Nanobody design against an anti-sigma factor antagonist

The target is an anti-sigma factor antagonist from Planosporangium, and the sequence used may be one domain of the protein. The site is a face of beta strands bearing both aliphatic and polar side chains, together with neighbouring loops and the edge of a helix.

Target sequence: MQVVVVPTGADSVQLAVIGEVDCITSPRLKARLWWALAEFDPRELVVDLSGVSFLDSTGRGALLYGWRIAQRHNCQLTVADPQPRVLAMLRIAGVAAHLGLDAAHS

Starting nanobody: QVQLQESGGGLVQAGGSLRLSCAASGSISRIKLAGWYRQAPGKQREFVAISYEGKTIYAGSVKGRFTISRDNAKNTVYLQMNSLEPEDTAVYYCNVLPKSGKYWGQGTQVTVSA

Predicted starting complex, target first:
Amino acid sequence: MQVVVVPTGADSVQLAVIGEVDCITSPRLKARLWWALAEFDPRELVVDLSGVSFLDSTGRGALLYGWRIAQRHNCQLTVADPQPRVLAMLRIAGVAAHLGLDAAHS
Amino acid sequence: QVQLQESGGGLVQAGGSLRLSCAASGSISRIKLAGWYRQAPGKQREFVAISYEGKTIYAGSVKGRFTISRDNAKNTVYLQMNSLEPEDTAVYYCNVLPKSGKYWGQGTQVTVSA
Repeated sequence: MQVVVVPTGADSVQLAVIGEVDCITSPRLKARLWWALAEFDPRELVVDLSGVSFLDSTGRGALLYGWRIAQRHNCQLTVADPQPRVLAMLRIAGVAAHLGLDAAHS
Repeated sequence: QVQLQESGGGLVQAGGSLRLSCAASGSISRIKLAGWYRQAPGKQREFVAISYEGKTIYAGSVKGRFTISRDNAKNTVYLQMNSLEPEDTAVYYCNVLPKSGKYWGQGTQVTVSA
């Protein structure tokens, strides 16, 4: 799993995630989310899941962790472009609504 | 606001080469991140390559065979595909991230015969 951090505006950052997000890789995703918030102090953080082939409950937990930290720092964390299986995982327990998800594309 | 048009797909024999193009049109700012993805029949979408600030990341299955590039003057993203294998058969999609908003193309079919 790889993560690319892309500043997209004065107070916005996009974090592109590539690969599988599971119990092995979720700690790295948490660390990258924390680092992006601390380094850029953005008001908007978009987690781009277009490159994610698999995401399980530990991956969902990592995104909620990032969302909670973002809230404490006045940052809106949203998720973009999950493919259908990933979106279905994020909808469990209403988590997708916290992440600002609309109907999936692709 | 922004439209992407992929081209360059087609039928090729194993060992052959293709060059995919993805032309962006409309009101588009400089492309910050560009990517290629593929989806084979009955499979999930797979990451192929991305380009950001002169850095490139490739899927392990294509590394050394595929090259992502772009022409910012033409707002066009390329994927050079060499040493093609039947496992490369898929619909290939580009996406781009300009200053704001992320945009996807409609896809171009690549078929590699044995």

All structures and binding outcomes here are computational estimates, and none has been measured. Residues are numbered sequentially along each chain, not by an antibody scheme.

At the start, the binder's CDR1 and CDR2 loops meet target Gln2, Val4, Val6, Pro7, Thr8 and Ile18. CDR3 reaches target Val6, Gln14, Asp48, Ser50 and Asp81, while framework residues lie against target Ile18, Ser50, Asp81 and Gln83. Each mutant makes one swap in the parent sequence, meaning the best design so far, and is compared with it.

1. What does K32T do in CDR1? Result: Predicted binding is reduced, and the swap is dropped. Binder Lys32 rests against target Val6 and Thr8 and hydrogen bonds to the backbone of target Pro7. Threonine may be too short to do the same, though the mutant cannot be placed reliably on the target to check this.

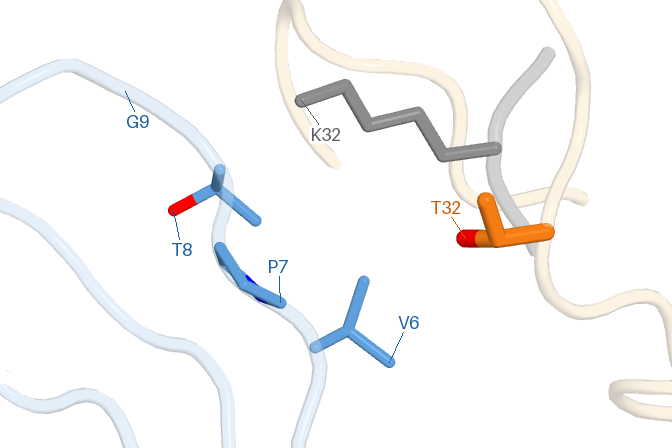
K32T beside target Val6, Pro7, Thr8 and Gly9, with the old side chain gray, the new one orange and target residues blue. Throughout, dashed lines are the polar contacts of just the one model drawn; the text goes by what most predictions agree on, which may be fewer bonds.

2. How does K102Y fare in CDR3? Result: Predicted affinity is lower, so Lys102 stays. This binder lysine forms salt bridges with target Asp48 and Asp81 and a hydrogen bond with target Ser50. The mutant's position on the target is uncertain, but a neutral tyrosine cannot form salt bridges, which suggests that this acidic patch needs a positive partner.

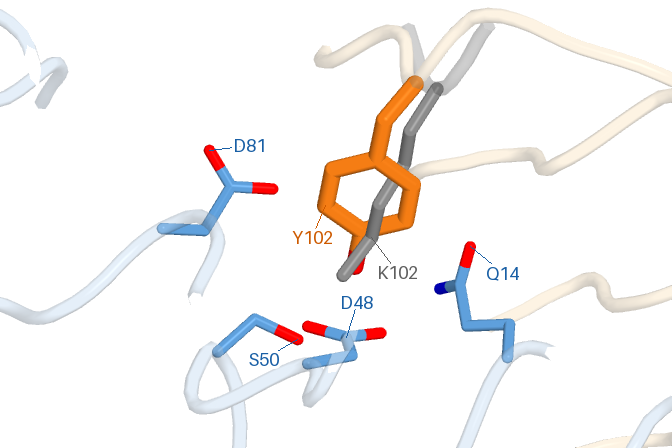
K102Y overlaid on the parent's pose, near target Gln14, Asp48, Ser50 and Asp81.

3. What follows from K99N, also in CDR3? Result: Predicted binding is greatly improved, and Asn99 enters the parent sequence. Binder Lys99 only grazes target Thr8, whereas Asn99 makes a hydrogen bond from its backbone to that of target Gly9. Because this bond involves no side chain, asparagine may act indirectly, by letting the loop settle against the target strand.

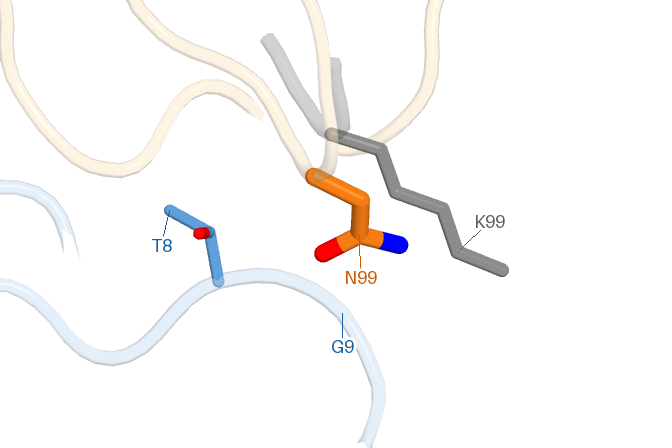
K99N beside target Thr8 and Gly9.

4. How does I57Y in CDR2 affect the design? Result: The swap is predicted to be very harmful and is discarded. Binder Ile57 lies against target Gln2 and Ile18, and with tyrosine there is no dependable model of the complex. A long, rigid ring may not fit where a compact aliphatic side chain does.

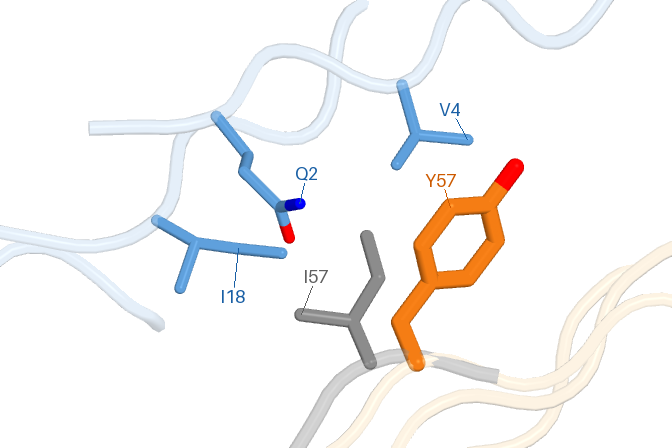
I57Y with target Gln2, Val4 and Ile18.

5. What is the effect of L33Q in CDR1? Result: Predicted affinity is much lower, and Leu33 is retained. The binder's leucine makes a nonpolar contact with target Val6. Where the mutant sits is unclear, but glutamine's amide is probably a poor partner for a valine side chain, which offers it no hydrogen bond.

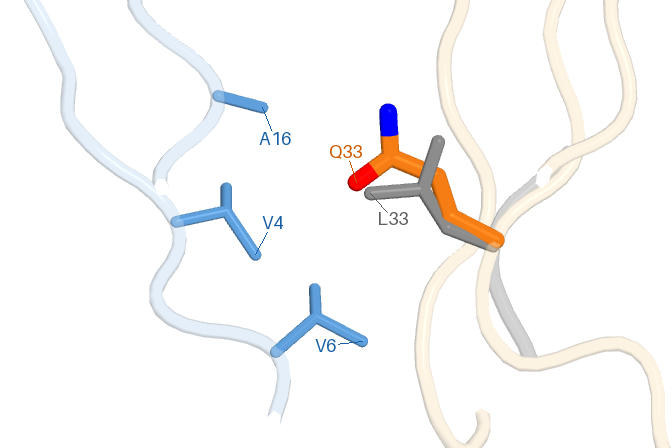
L33Q overlaid on the parent's pose, near target Val4, Val6 and Ala16.

6. What happens with Y52W in CDR2? Result: Predicted binding is improved, and Trp52 is carried forward. Like tyrosine, it covers target Val4 and Val6, and its broader ring may bury them more fully. Elsewhere, binder Lys32 gains a hydrogen bond to the backbone of target Thr8. The gain comes even though binder Leu33 and Leu97 lose contact with target Val6, and binder Gln44 with target Arg85.

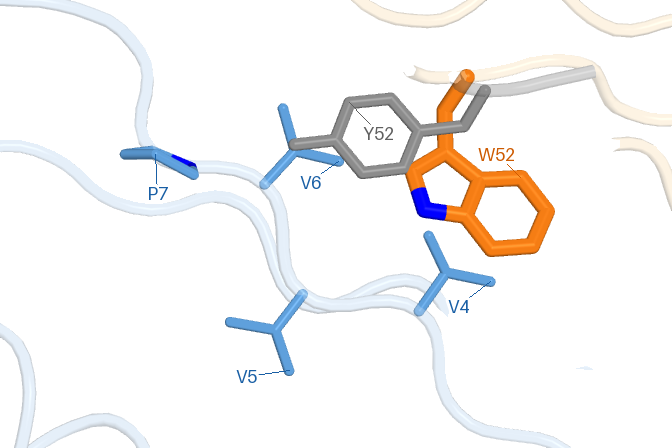
Y52W beside target Val4, Val5, Val6 and Pro7.

7. How does the design respond to N95T in CDR3? Result: Predicted binding is sharply reduced, so Asn95 stays. Binder Asn95 only brushes target Ser50, and threonine makes no lasting contact. Binder Tyr37 gains a hydrogen bond to target Ser50, but binder Lys32 and Arg45 lose theirs to the target backbone at Thr8 and Ser50, and binder Trp52 leaves target Val6. Such scattered changes suggest that Asn95 supports the shape of the binding surface.

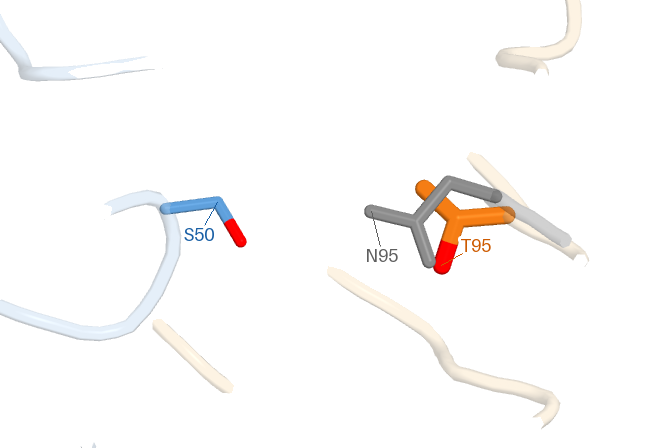
N95T beside target Ser50.

8. What does N99Y do? Result: Predicted affinity is far lower, and the parent sequence stands. In this parent, binder Asn99 makes only light contact with target Thr8, Gly9 and Ser12. Tyrosine sits more firmly on Thr8, and binder Gln44 regains target Arg85, but binder Lys32 loses its hydrogen bond to the Thr8 backbone. The ring may crowd this edge of the site, although the contacts alone do not explain so large a drop.

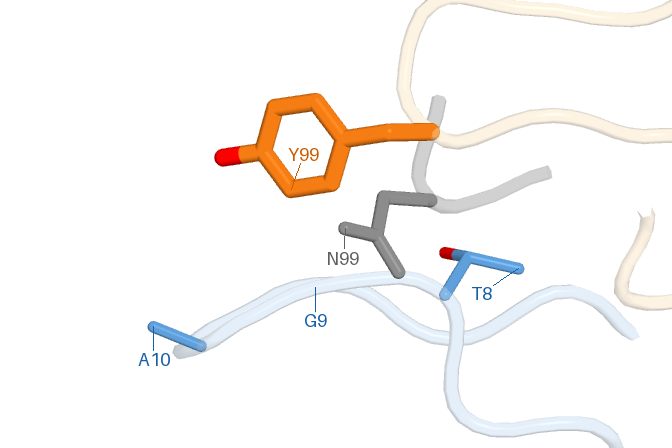
N99Y with target Thr8, Gly9 and Ala10.

9. How does L97Q fare in CDR3? Result: It is predicted to be strongly harmful and is not kept. Binder Leu97 nestles against target Thr8 and Gln14, while the mutant has no trustworthy placement. Both target neighbours are polar, so glutamine's length or geometry seems a likelier cause than its polarity alone.

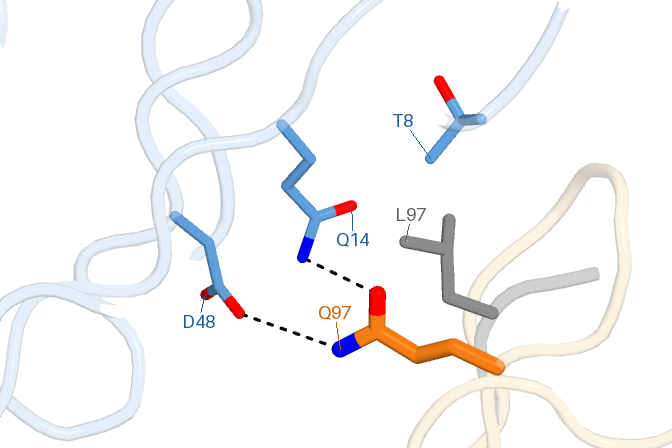
L97Q with target Thr8, Gln14 and Asp48.

10. What happens when N99K restores the starting residue? Result: Predicted binding is reduced, so Asn99 remains. Lysine skims target Thr8 and Gly9 much as asparagine does, but misses target Ser12. Binder Lys32 again loses its hydrogen bond to the backbone of target Thr8, which may reflect a small shift in how the loops sit.

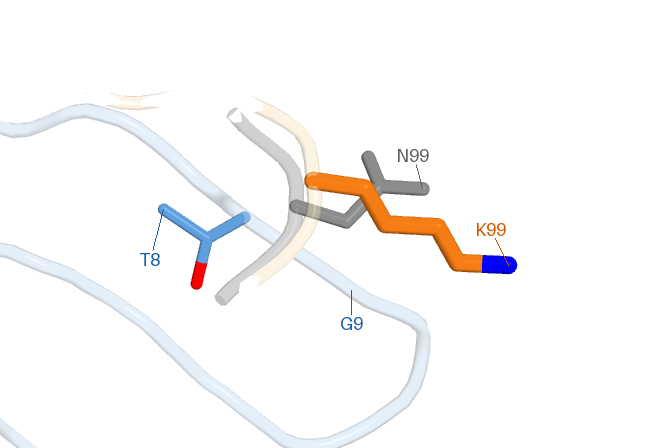
N99K beside target Thr8 and Gly9.

11. What is the effect of I57F? Result: Predicted affinity is much lower, and the swap is dropped. Binder Ile57 contacts target Gln2 in this parent, and the phenylalanine mutant cannot be positioned with confidence. Since tyrosine behaves alike, the aromatic ring is a more likely problem than tyrosine's hydroxyl.

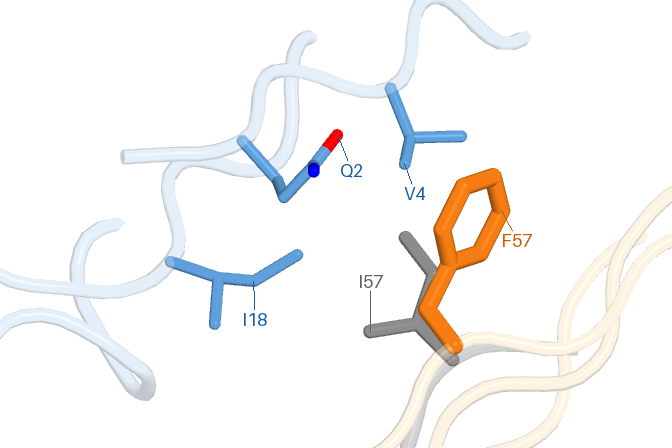
I57F with target Gln2, Val4 and Ile18.

12. What follows from W52M? Result: Predicted binding is greatly reduced, and Trp52 stays. The binder's tryptophan spans target Val4 and Val6, whereas the mutant's contacts are uncertain. Methionine is also hydrophobic, so a broad, rigid face probably matters here in addition to nonpolar character.

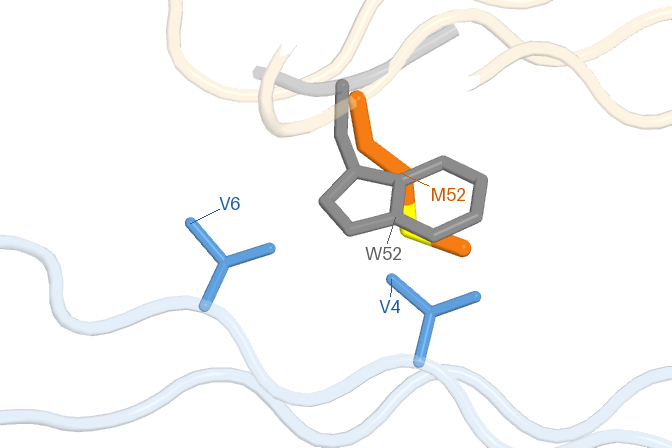
W52M overlaid on the parent's pose, near target Val4 and Val6.

13. How does I50V in CDR2 affect the design? Result: The swap is predicted to be very harmful, so Ile50 is retained. Binder Ile50 leans on target Ile18, and the mutant yields no reliable complex. Valine is one carbon smaller and might leave a gap at the interface or within the binder, but this contact hardly accounts for the size of the effect.

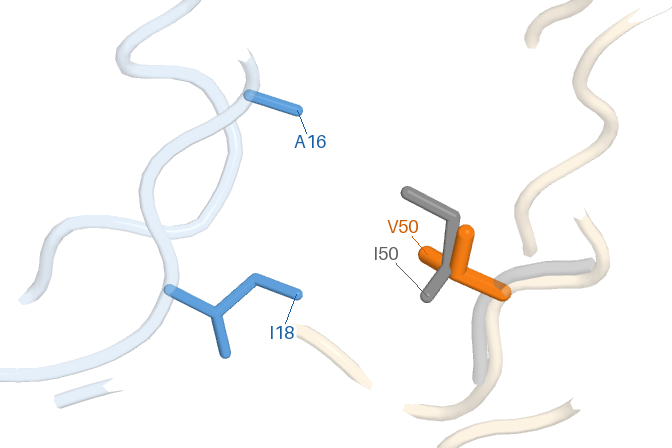
I50V overlaid on the parent's pose, near target Ala16 and Ile18.

14. What does I57L do? Result: Predicted binding is essentially unchanged, and the parent sequence keeps Ile57. Leucine preserves the contact with target Gln2, while binder Gln44 loses a hydrogen bond to the backbone of target Ser53 at no evident cost. Set beside the aromatic swaps, this suggests that the position suits a medium aliphatic side chain with either branching pattern.

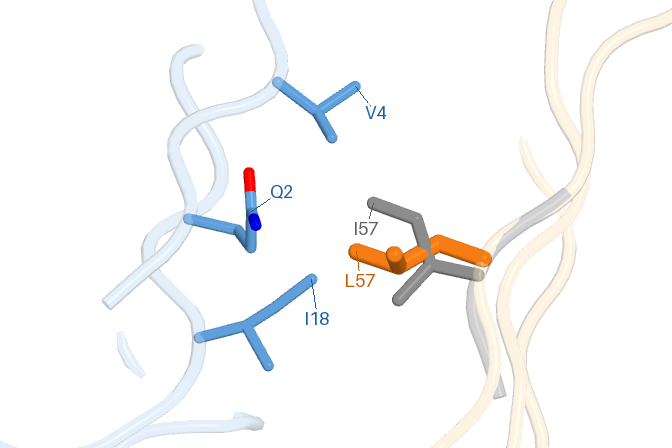
I57L with target Gln2, Val4 and Ile18.

15. How does the design respond to L97T? Result: Predicted affinity is much higher, and Thr97 joins the parent sequence. Threonine keeps leucine's contacts with target Thr8 and Gln14 and adds a hydrogen bond to Gln14. Binder Leu33 returns to target Val6 and binder Lys102 now rests against target Gln14, though binder Arg45 no longer sits closely on target Ser50. A short side chain probably puts its polar group where Gln14 can use it, as the longer glutamine may not.

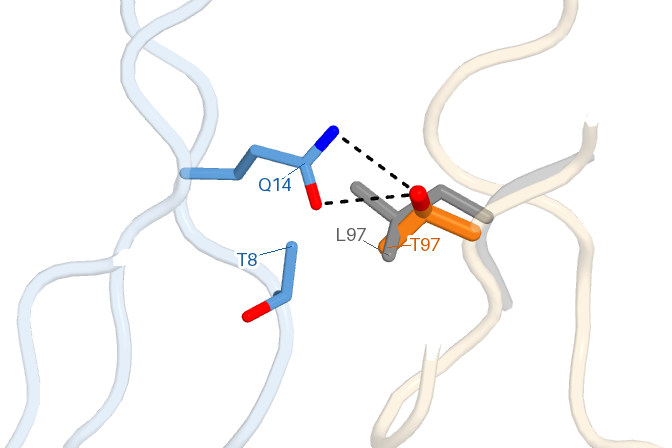
L97T beside target Thr8 and Gln14.

16. What happens with K32L? Result: Predicted binding is reduced, and Lys32 stays. Leucine still touches target Thr8, but its side chain cannot hydrogen bond to the backbone there. Binder Leu33 also loses target Val6, binder Thr97 loses target Thr8, and binder Asn99 loses its backbone bond to target Gly9. Together with K32T, this suggests a need for both reach and a polar tip.

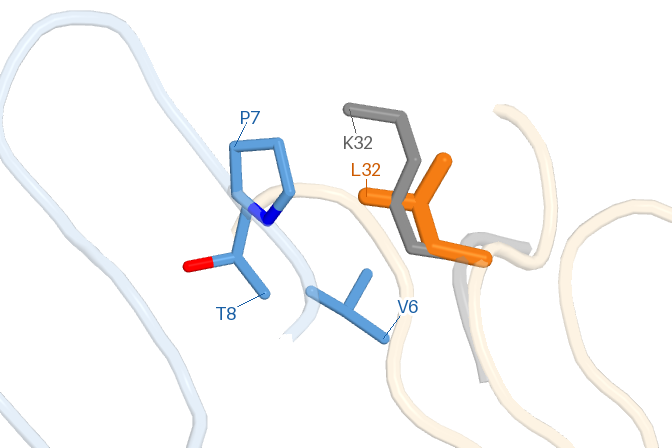
K32L with target Val6, Pro7 and Thr8.

17. How does W52K fare? Result: Predicted affinity is far lower, so the swap is discarded. The binder gives up the ring covering target Val4 and Val6, and no convincing arrangement emerges for the mutant. Lysine is narrow and flexible like methionine, and its charge is probably a further mismatch for these valines.

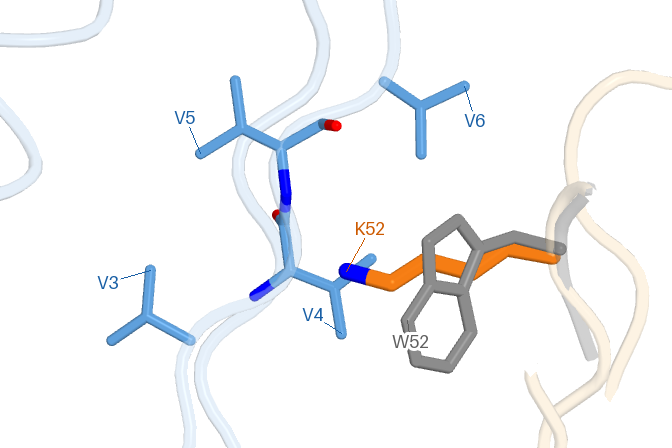
W52K overlaid on the parent's pose, near target Val3, Val4, Val5 and Val6.

18. What does N99K do with binder Thr97 in place? Result: The swap is predicted to be harmless but brings no clear gain, so Asn99 is kept. Lysine maintains the contact with target Thr8 without the backbone bond to target Gly9, and binder Lys32 loses its bond to the Thr8 backbone. Neither bond therefore seems essential in this setting. The same swap is unfavorable in mutant 10, so Thr97 may anchor the loop enough to make it more tolerant.

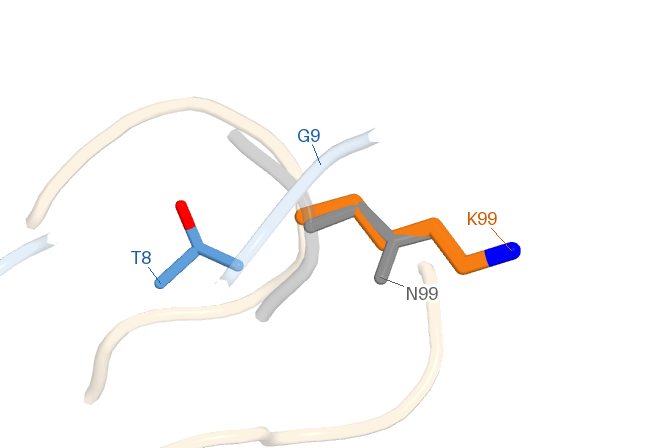
N99K with target Thr8 and Gly9.

The best design overall is K99N+Y52W+L97T. Its predicted binding is greatly improved over the start, and its interface is modelled with confidence.

Final nanobody: QVQLQESGGGLVQAGGSLRLSCAASGSISRIKLAGWYRQAPGKQREFVAISWEGKTIYAGSVKGRFTISRDNAKNTVYLQMNSLEPEDTAVYYCNVTPNSGKYWGQGTQVTVSA

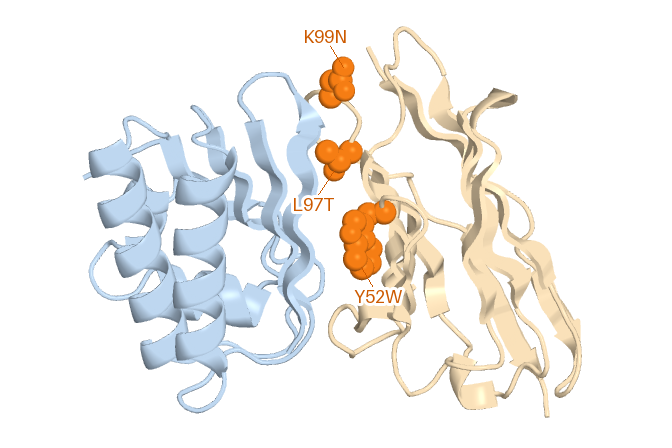
The whole final complex, with the target pale blue, the binder pale orange and the side chains that differ from the start as orange spheres.

The predictions favor a binder that matches each part of this site in shape as well as chemistry. Over target Val4 and Val6, they favor a broad aromatic ring at binder position 52, with tryptophan ahead of tyrosine, and nonpolar Leu33 alongside. Near target Gln2 and Ile18, they favor isoleucine or leucine at binder position 57. Binder Ile50 and Asn95 are also worth keeping, although neither is a main contact in the final complex.

On the polar side, the predictions favor a short hydrogen-bonding threonine at binder position 97, facing target Gln14, and a long, polar-tipped Lys32 beside target Thr8. Asparagine is the most dependable choice at binder position 99, with lysine matching it only once Thr97 is present. Binder Lys102 supplies the positive charge for target Asp48 and Asp81. Binder framework residues Tyr37, Gln44, Arg45, Phe47 and Trp104 complete the interface, but no swap tests them.

The changes predicted to be harmful, and so best avoided, are aromatic rings at binder positions 57, 99 and 102, flexible chains at 52, glutamine at 33 or 97, shorter side chains at 32 or 50, and threonine at 95.